Q: What surface of the target does this binder cover?

A: The target is HypA, a bacterial hydrogenase maturation factor. The 74-residue minibinder lies along its C-terminal strand and against the end of a neighbouring helix and the loop that follows.

Q: Here is the target sequence: MHELSIAQNIMDIVNEQLSVNNLSRVTKIGMRIGKLAAIEPASLKFCFEIIARDTKAEGAVLEIDSVPIRYRCNDCQLDFILDELDFICPNCMRNRLEIISGRELQVVEMEAY

And here is the starting binder: QPAPDELRIRLRFAEINGRPVIVMIEILNDDDDDDPDTFYVTPDQESAEFTASSGVILRFTKNDDGTWSLERIQ

Modelled complex:
Amino acid sequence: MHELSIAQNIMDIVNEQLSVNNLSRVTKIGMRIGKLAAIEPASLKFCFEIIARDTKAEGAVLEIDSVPIRYRCNDCQLDFILDELDFICPNCMRNRLEIISGRELQVVEMEAY
Amino acid sequence: QPAPDELRIRLRFAEINGRPVIVMIEILNDDDDDDPDTFYVTPDQESAEFTASSGVILRFTKNDDGTWSLERIQ
Repeated sequence: MHELSIAQNIMDIVNEQLSVNNLSRVTKIGMRIGKLAAIEPASLKFCFEIIARDTKAEGAVLEIDSVPIRYRCNDCQLDFILDELDFICPNCMRNRLEIISGRELQVVEMEAY
Repeated sequence: QPAPDELRIRLRFAEINGRPVIVMIEILNDDDDDDPDTFYVTPDQESAEFTASSGVILRFTKNDDGTWSLERIQ
């Protein structure tokens, strides 16, 4: 129920923002979700649609920006996008890669009234 | 559906210490979402007031927990 727990966390964030800002309804929620978060976007959207029924978020569009796994070699200072976890630099062949993005799970945008 | 005089807004967040913090507000116009009134909030501010082209005035105040609260004052 990984996606369901995440959908509830999104709902909690949305409800807090609606409350503290005196807003009645959310119509759009923007997310950045990294590939390393291991979240299926369709499953998350489905879970969110269900928990949003009869709430201030009913019918809100959940837009997801998928963030690739990006590495930097600490020796070469070059960036790489790789499809899997691998810490060997493709340029210098040393074990010097560090993950610099790909673990994101963030609400970055909300449209409301 | 919003009432005709209801304020439509877009909030944009940055993550600070694991929490979403408002960094930009846009007031969305009835006839075109492409030309909103845009206001930026910086982490150093404790409060701010913004006047939209329509004459709407919004006040933002930083709460003790570092989040922001919006209120319409005109």

How do they fit together?

A: The binder's first strand pairs with the target strand through backbone hydrogen bonds to V108, M110 and A112, while its sixth strand meets target N21. All structures and effects on binding here are a prediction model's judgements, not measurements.

Q: What does I9V do to the binder?

A: It is predicted to be tolerated, and the starting design remains the current lead. Like isoleucine, valine in this first-strand position rests against target L23 and keeps the backbone hydrogen bond with target A112, so the extra carbon seems dispensable.

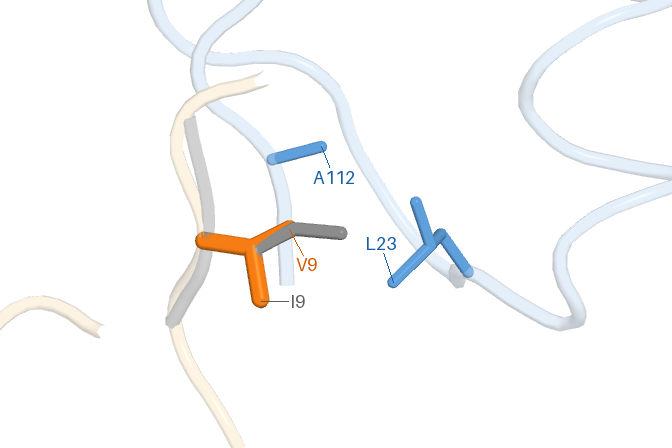
Binder substitution I9V, with the old side chain in gray, the new one in orange, and target L23 and A112 in blue. These views use one predicted model apiece and draw its polar contacts as dashes; the text counts only contacts that most of the models share.

Q: What about R10N, R12F, E15F and S69P together?

A: This variant underperforms in silico. Binder R10 loses its salt bridges to target E109 and E111, although asparagine hydrogen-bonds to E109. The phenylalanines offer only packing where R12 has a salt bridge to target E109 and E15 a hydrogen bond to target Q106. Position 69 stays peripheral. Binder R8 picks up a salt bridge to target E111, but the lost polar contacts probably outweigh it.

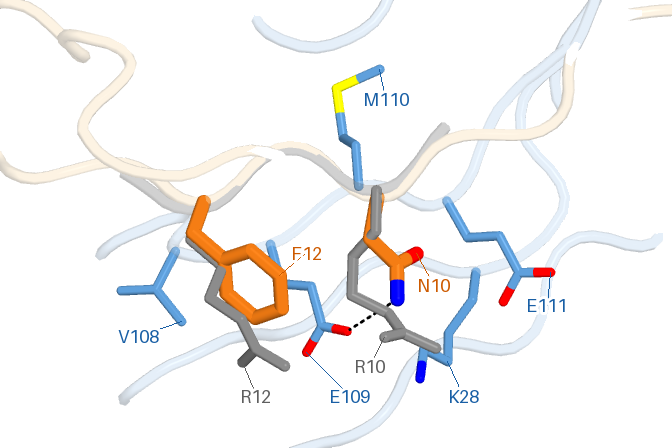
R10N and R12F near target E109, M110 and E111.

Q: And E6T, L7M, R10M and E15K?

A: The predicted effect is negative. Binder positions 6 and 7 keep similar contacts near the target's C-terminus. M10 lies against target E109, M110 and E111 but cannot form salt bridges, and K15 loses the hydrogen bond to target Q106. Binder R8 again pairs with target E111. Lost charge pairing may contribute, though no substitution is isolated.

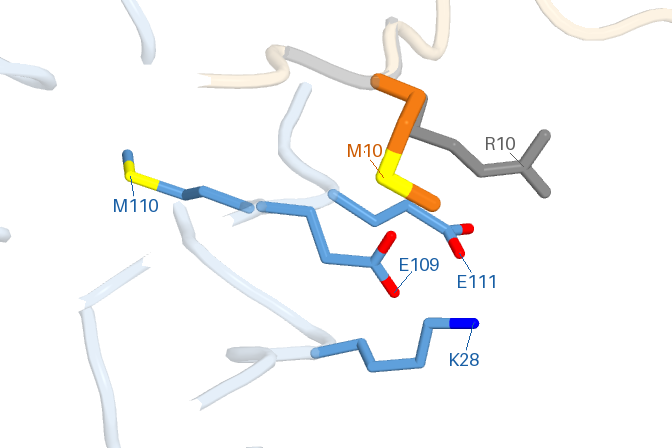
R10M near target K28, E109, M110 and E111.

Q: How does E15Q fare?

A: The model finds little difference, so it is not kept. In place of glutamate's hydrogen bond to target Q106, this first-strand glutamine packs against Q106 and hydrogen-bonds to the backbone of target V107, apparently an even trade.

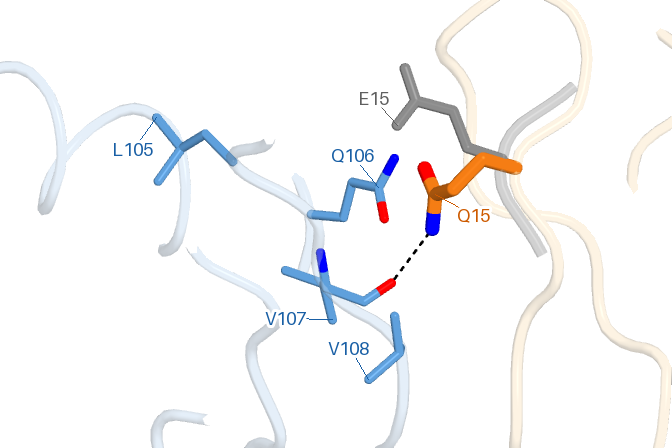
E15Q beside target L105, Q106, V107 and V108.

Q: What happens with R10H?

A: It is predicted to be tolerated, without displacing the current lead. Histidine still lies against target E109 and E111 and hydrogen-bonds to E109, though the salt bridges disappear, as does binder I9's contact with target L23. These salt bridges therefore seem not to be essential by themselves.

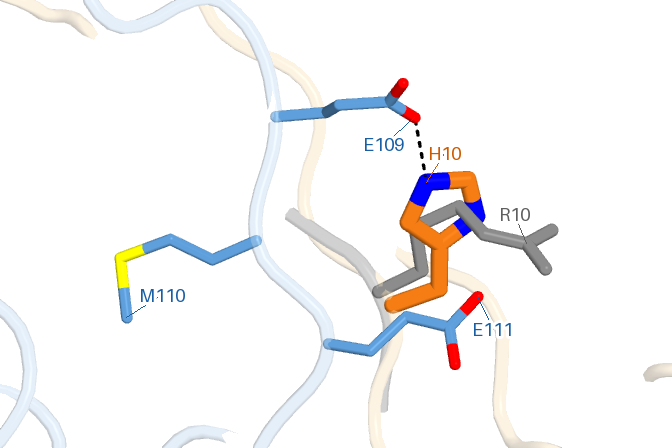
R10H beside target E109, M110 and E111.

Q: And R19K?

A: The predicted effect is neutral, and arginine stays. Neither side chain at this second-strand position makes lasting contact with the target, and the charge is unchanged.

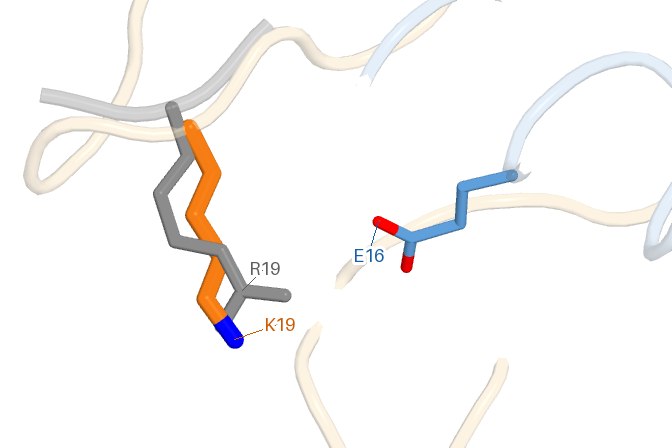
R19K shown with target E16.

Q: What does R8F do?

A: It is predicted to be advantageous and gives a new current lead. Arginine, in the loop before the first strand, only grazes target A112 and Y113, whereas phenylalanine packs against both and against target E111. A flat ring plausibly covers this end of the target strand better than a flexible, charged chain.

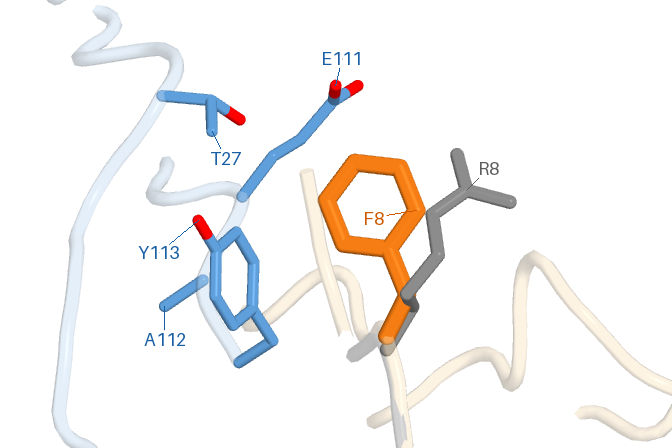
R8F near target T27, E111, A112 and Y113.

Q: With F8 in place, what about L70M?

A: This variant outperforms the current lead in silico and replaces it. In the sixth strand, methionine keeps leucine's packing and backbone hydrogen bond with target N21, and adds a backbone hydrogen bond to target N22. The unbranched side chain may let the binder's backbone settle better against the end of the helix.

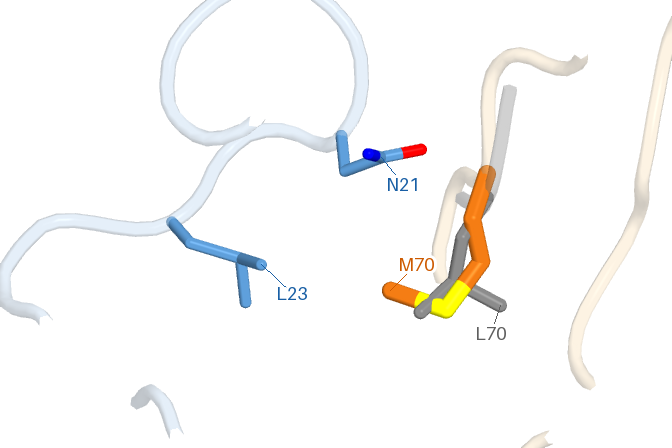
L70M beside target N21 and L23.

Q: How about Q1F, L11N, E15R and E71L?

A: The combination is predicted to be severely damaging, and the model can no longer place the binder reliably. In the current lead, Q1 and L11 make backbone hydrogen bonds to target Y113 and M110 respectively, E15 engages target Q106, and E71 skims target N22. A polar asparagine in the middle of the pairing strand could be disruptive, but there are no trustworthy new contacts to check that against.

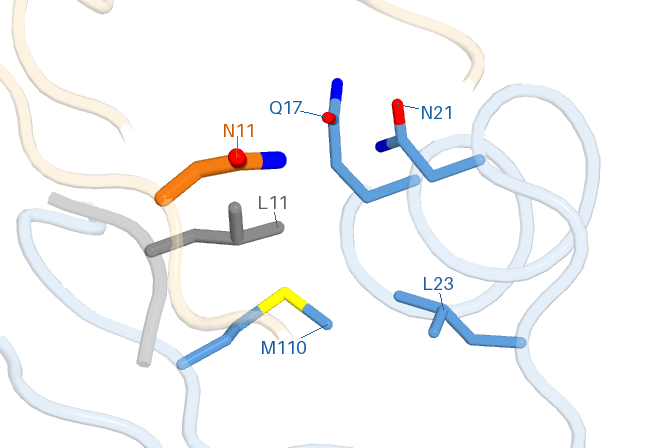
L11N laid onto the earlier design's pose, with target Q17, N21, L23 and M110.

Q: What does E15K do alone?

A: By the model, it is about as likely to bind as the current lead, which stays. Lysine loses the hydrogen bond to target Q106 but still packs there. Tolerance of a charge reversal suggests that position 15 is permissive.

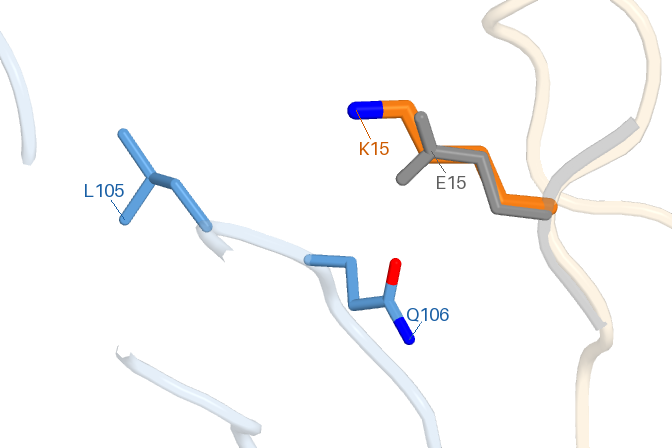
E15K beside target L105 and Q106.

Q: And L11T, F13Y, S69T and M70Q?

A: This variant is far less likely to bind, by the model, and its placement is uncertain. In the current lead, L11 pairs with target M110, F13 lies between target Q17 and the target strand, S69 touches target V20, and M70 engages target N21 and N22. Making several hydrophobic side chains more polar may be the cause, but their effects cannot be separated here.

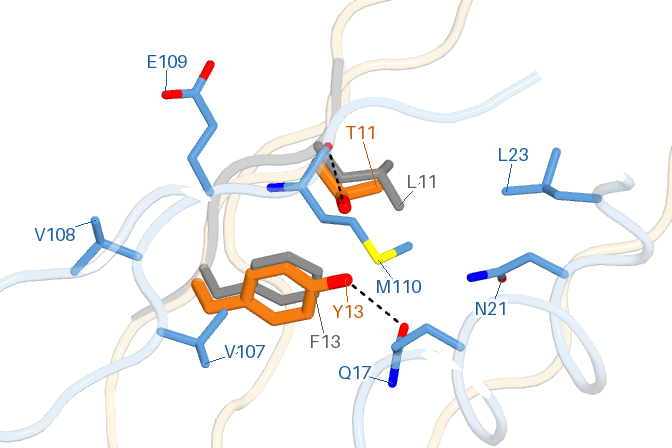
F13Y and L11T near target Q17, N21, L23, V108 and M110.

Q: What about I9V, E15Q, P36L and T42D?

A: The predicted effect is positive, and all four pass into the current lead. V9 keeps isoleucine's contacts, Q15 again hydrogen-bonds to the backbone of target V107, and binder M70 now reaches target L23. Loop positions 36 and 42 have no stable target contact before or after. Since I9V and E15Q are each neutral alone in the starting design, no single substitution can take the credit.

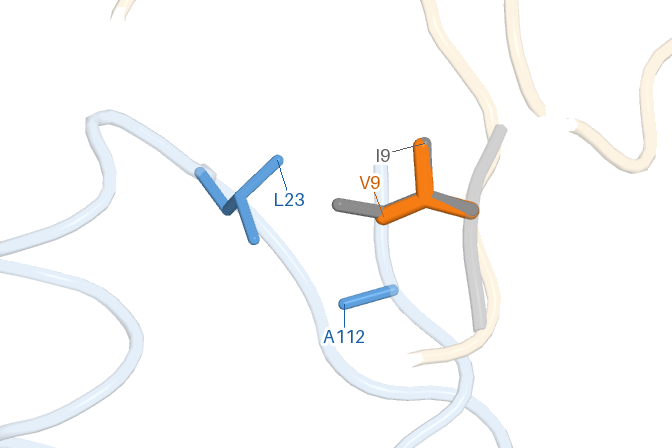
I9V beside target L23 and A112.

Q: How does F13M compare?

A: It is predicted to be tolerated, though phenylalanine stays. Methionine loses contact with target V107 but still fits against target Q17, V108, E109 and M110, with the backbone pairing intact. A sizeable hydrophobic side chain seems to suffice, aromatic or not.

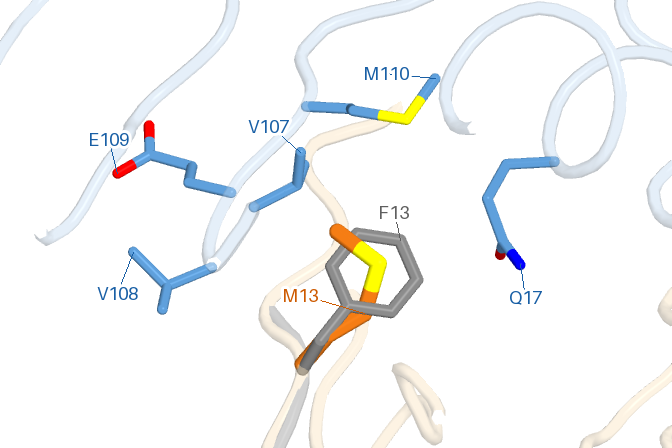
F13M among target Q17, V107, V108, E109 and M110.

Q: And E6Q, F8S, F13Y and I22V?

A: That variant is predicted to bind more weakly. Q6 still touches target Y113, but S8 gives up the ring's packing against target E111, A112 and Y113. Y13 gains a hydrogen bond to target Q17 and loses contact with target V107, while V22 loses a marginal contact with target N21. The hydrogen bond to target V20's backbone shifts from binder S69 to M70. Given the R8F result, losing F8 is a likely contributor.

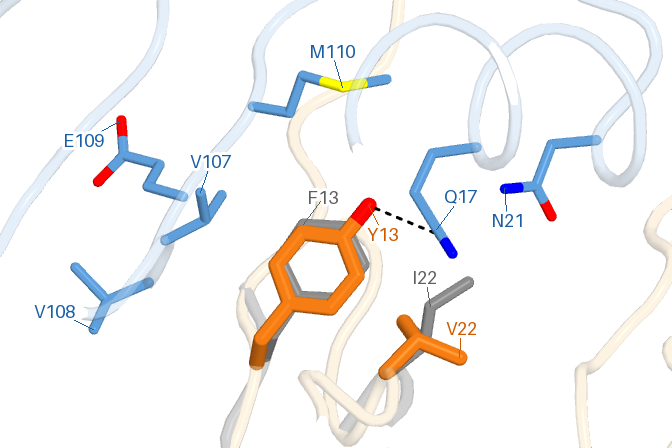
F13Y and I22V near target Q17, N21, V108 and M110.

Q: What does W68F change?

A: Little in silico, so it is not carried forward. Either ring at this sixth-strand position only brushes target V20 and N21.

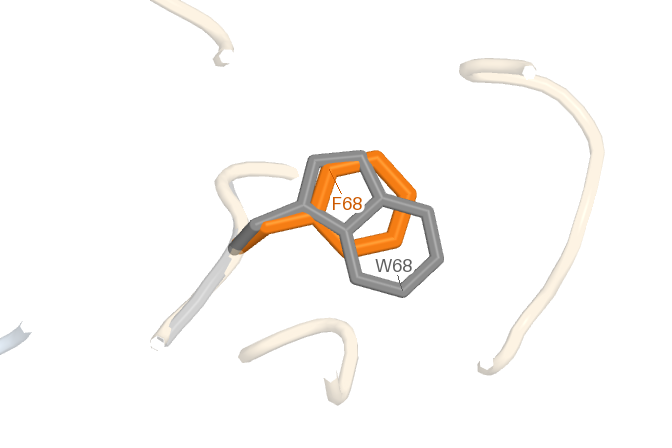
W68F, with no target residue close enough to draw.

Q: What about L28R?

A: It is predicted to be damaging. Leucine in this binder loop rests against target E111, while arginine finds no steady partner despite its complementary charge. Packing against target A112 also passes from binder F8 to V9. Leucine may help organise this patch in a way that a long, charged side chain cannot.

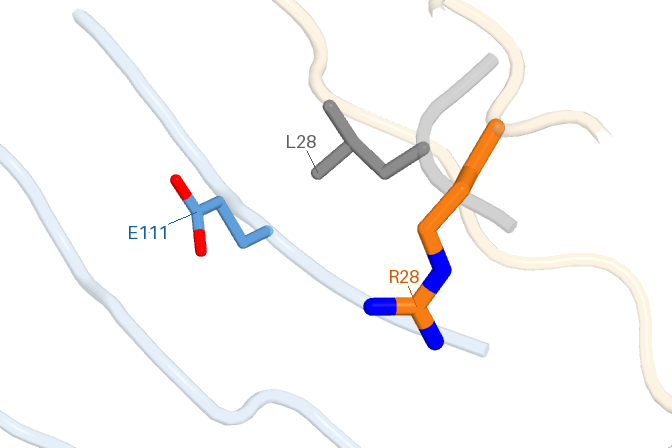
L28R shown with target E111.

Q: And N17D?

A: The predicted effect is neutral, leaving the current lead unchanged. This binder loop position has no persistent target contact with or without the negative charge.

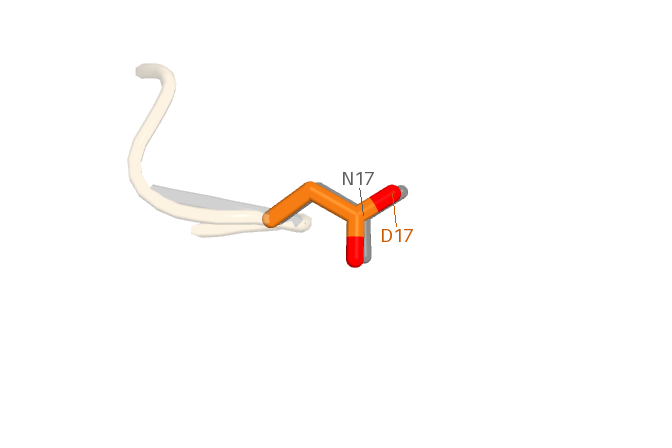
N17D, with no target residue near enough to show.

Q: How does D30P fare?

A: It is predicted to be tolerated but is not adopted. Neither residue engages the target, and the loop apparently accommodates proline's restricted backbone.

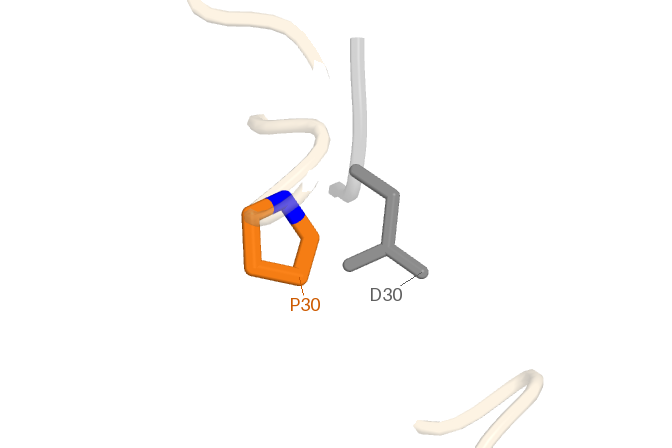
D30P, with no target residue within drawing range.

Q: What does M70Q do alone?

A: It underperforms in silico by a wide margin. Glutamine keeps the contacts with target N21 but loses the backbone hydrogen bond to target N22 and the packing against target L23. Binder E6 also leaves target Y113. Glutamine is close to methionine in size, and the earlier leucine makes the same contacts as glutamine, so polarity may matter beyond the lost contacts. This could also help explain the earlier combination containing M70Q.

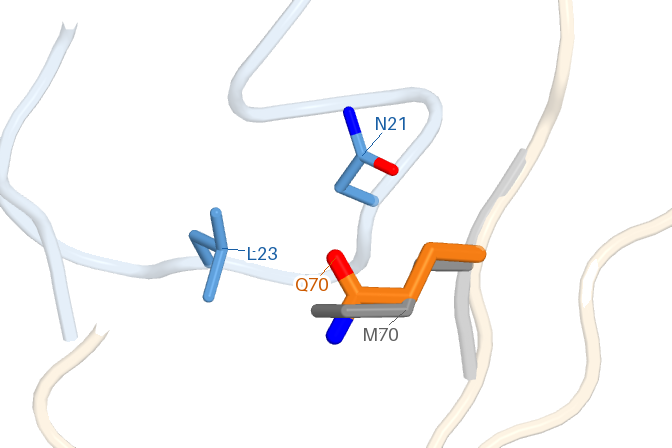
M70Q beside target N21 and L23.

Q: Which design comes out best overall?

A: The one carrying R8F, I9V, E15Q, P36L, T42D and L70M. By the model, it is far more likely to bind than the starting design, and its interface is predicted with confidence.

Its sequence is: QPAPDELFVRLRFAQINGRPVIVMIEILNDDDDDDLDTFYVDPDQESAEFTASSGVILRFTKNDDGTWSMERIQ

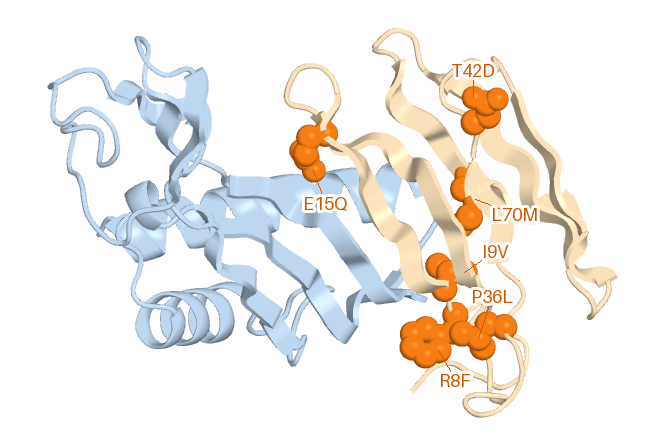
The whole final complex, with the target in pale blue, the binder in pale orange, and side chains that differ from the start as orange spheres.

Q: What does this target want from a binder?

A: The predictions favor a strand whose positions 9, 11 and 13 pair with the backbone of target A112, M110 and V108, supported by hydrophobic side chains: isoleucine or valine at 9, and phenylalanine or methionine at 13. Keeping leucine at 11 looks prudent, though that evidence comes only from combined substitutions. The clearest predicted gains are phenylalanine at 8, covering target E111 to Y113, and methionine at 70, against target N21 and L23.

Binder arginines 10 and 12 complement target E109 and E111, although histidine also serves at 10. Position 15 accepts glutamate, glutamine or lysine, and single substitutions away from the interface change little. The predictions argue against glutamine at 70, arginine in place of leucine 28, and removing several of the pairing strand's polar contacts at once.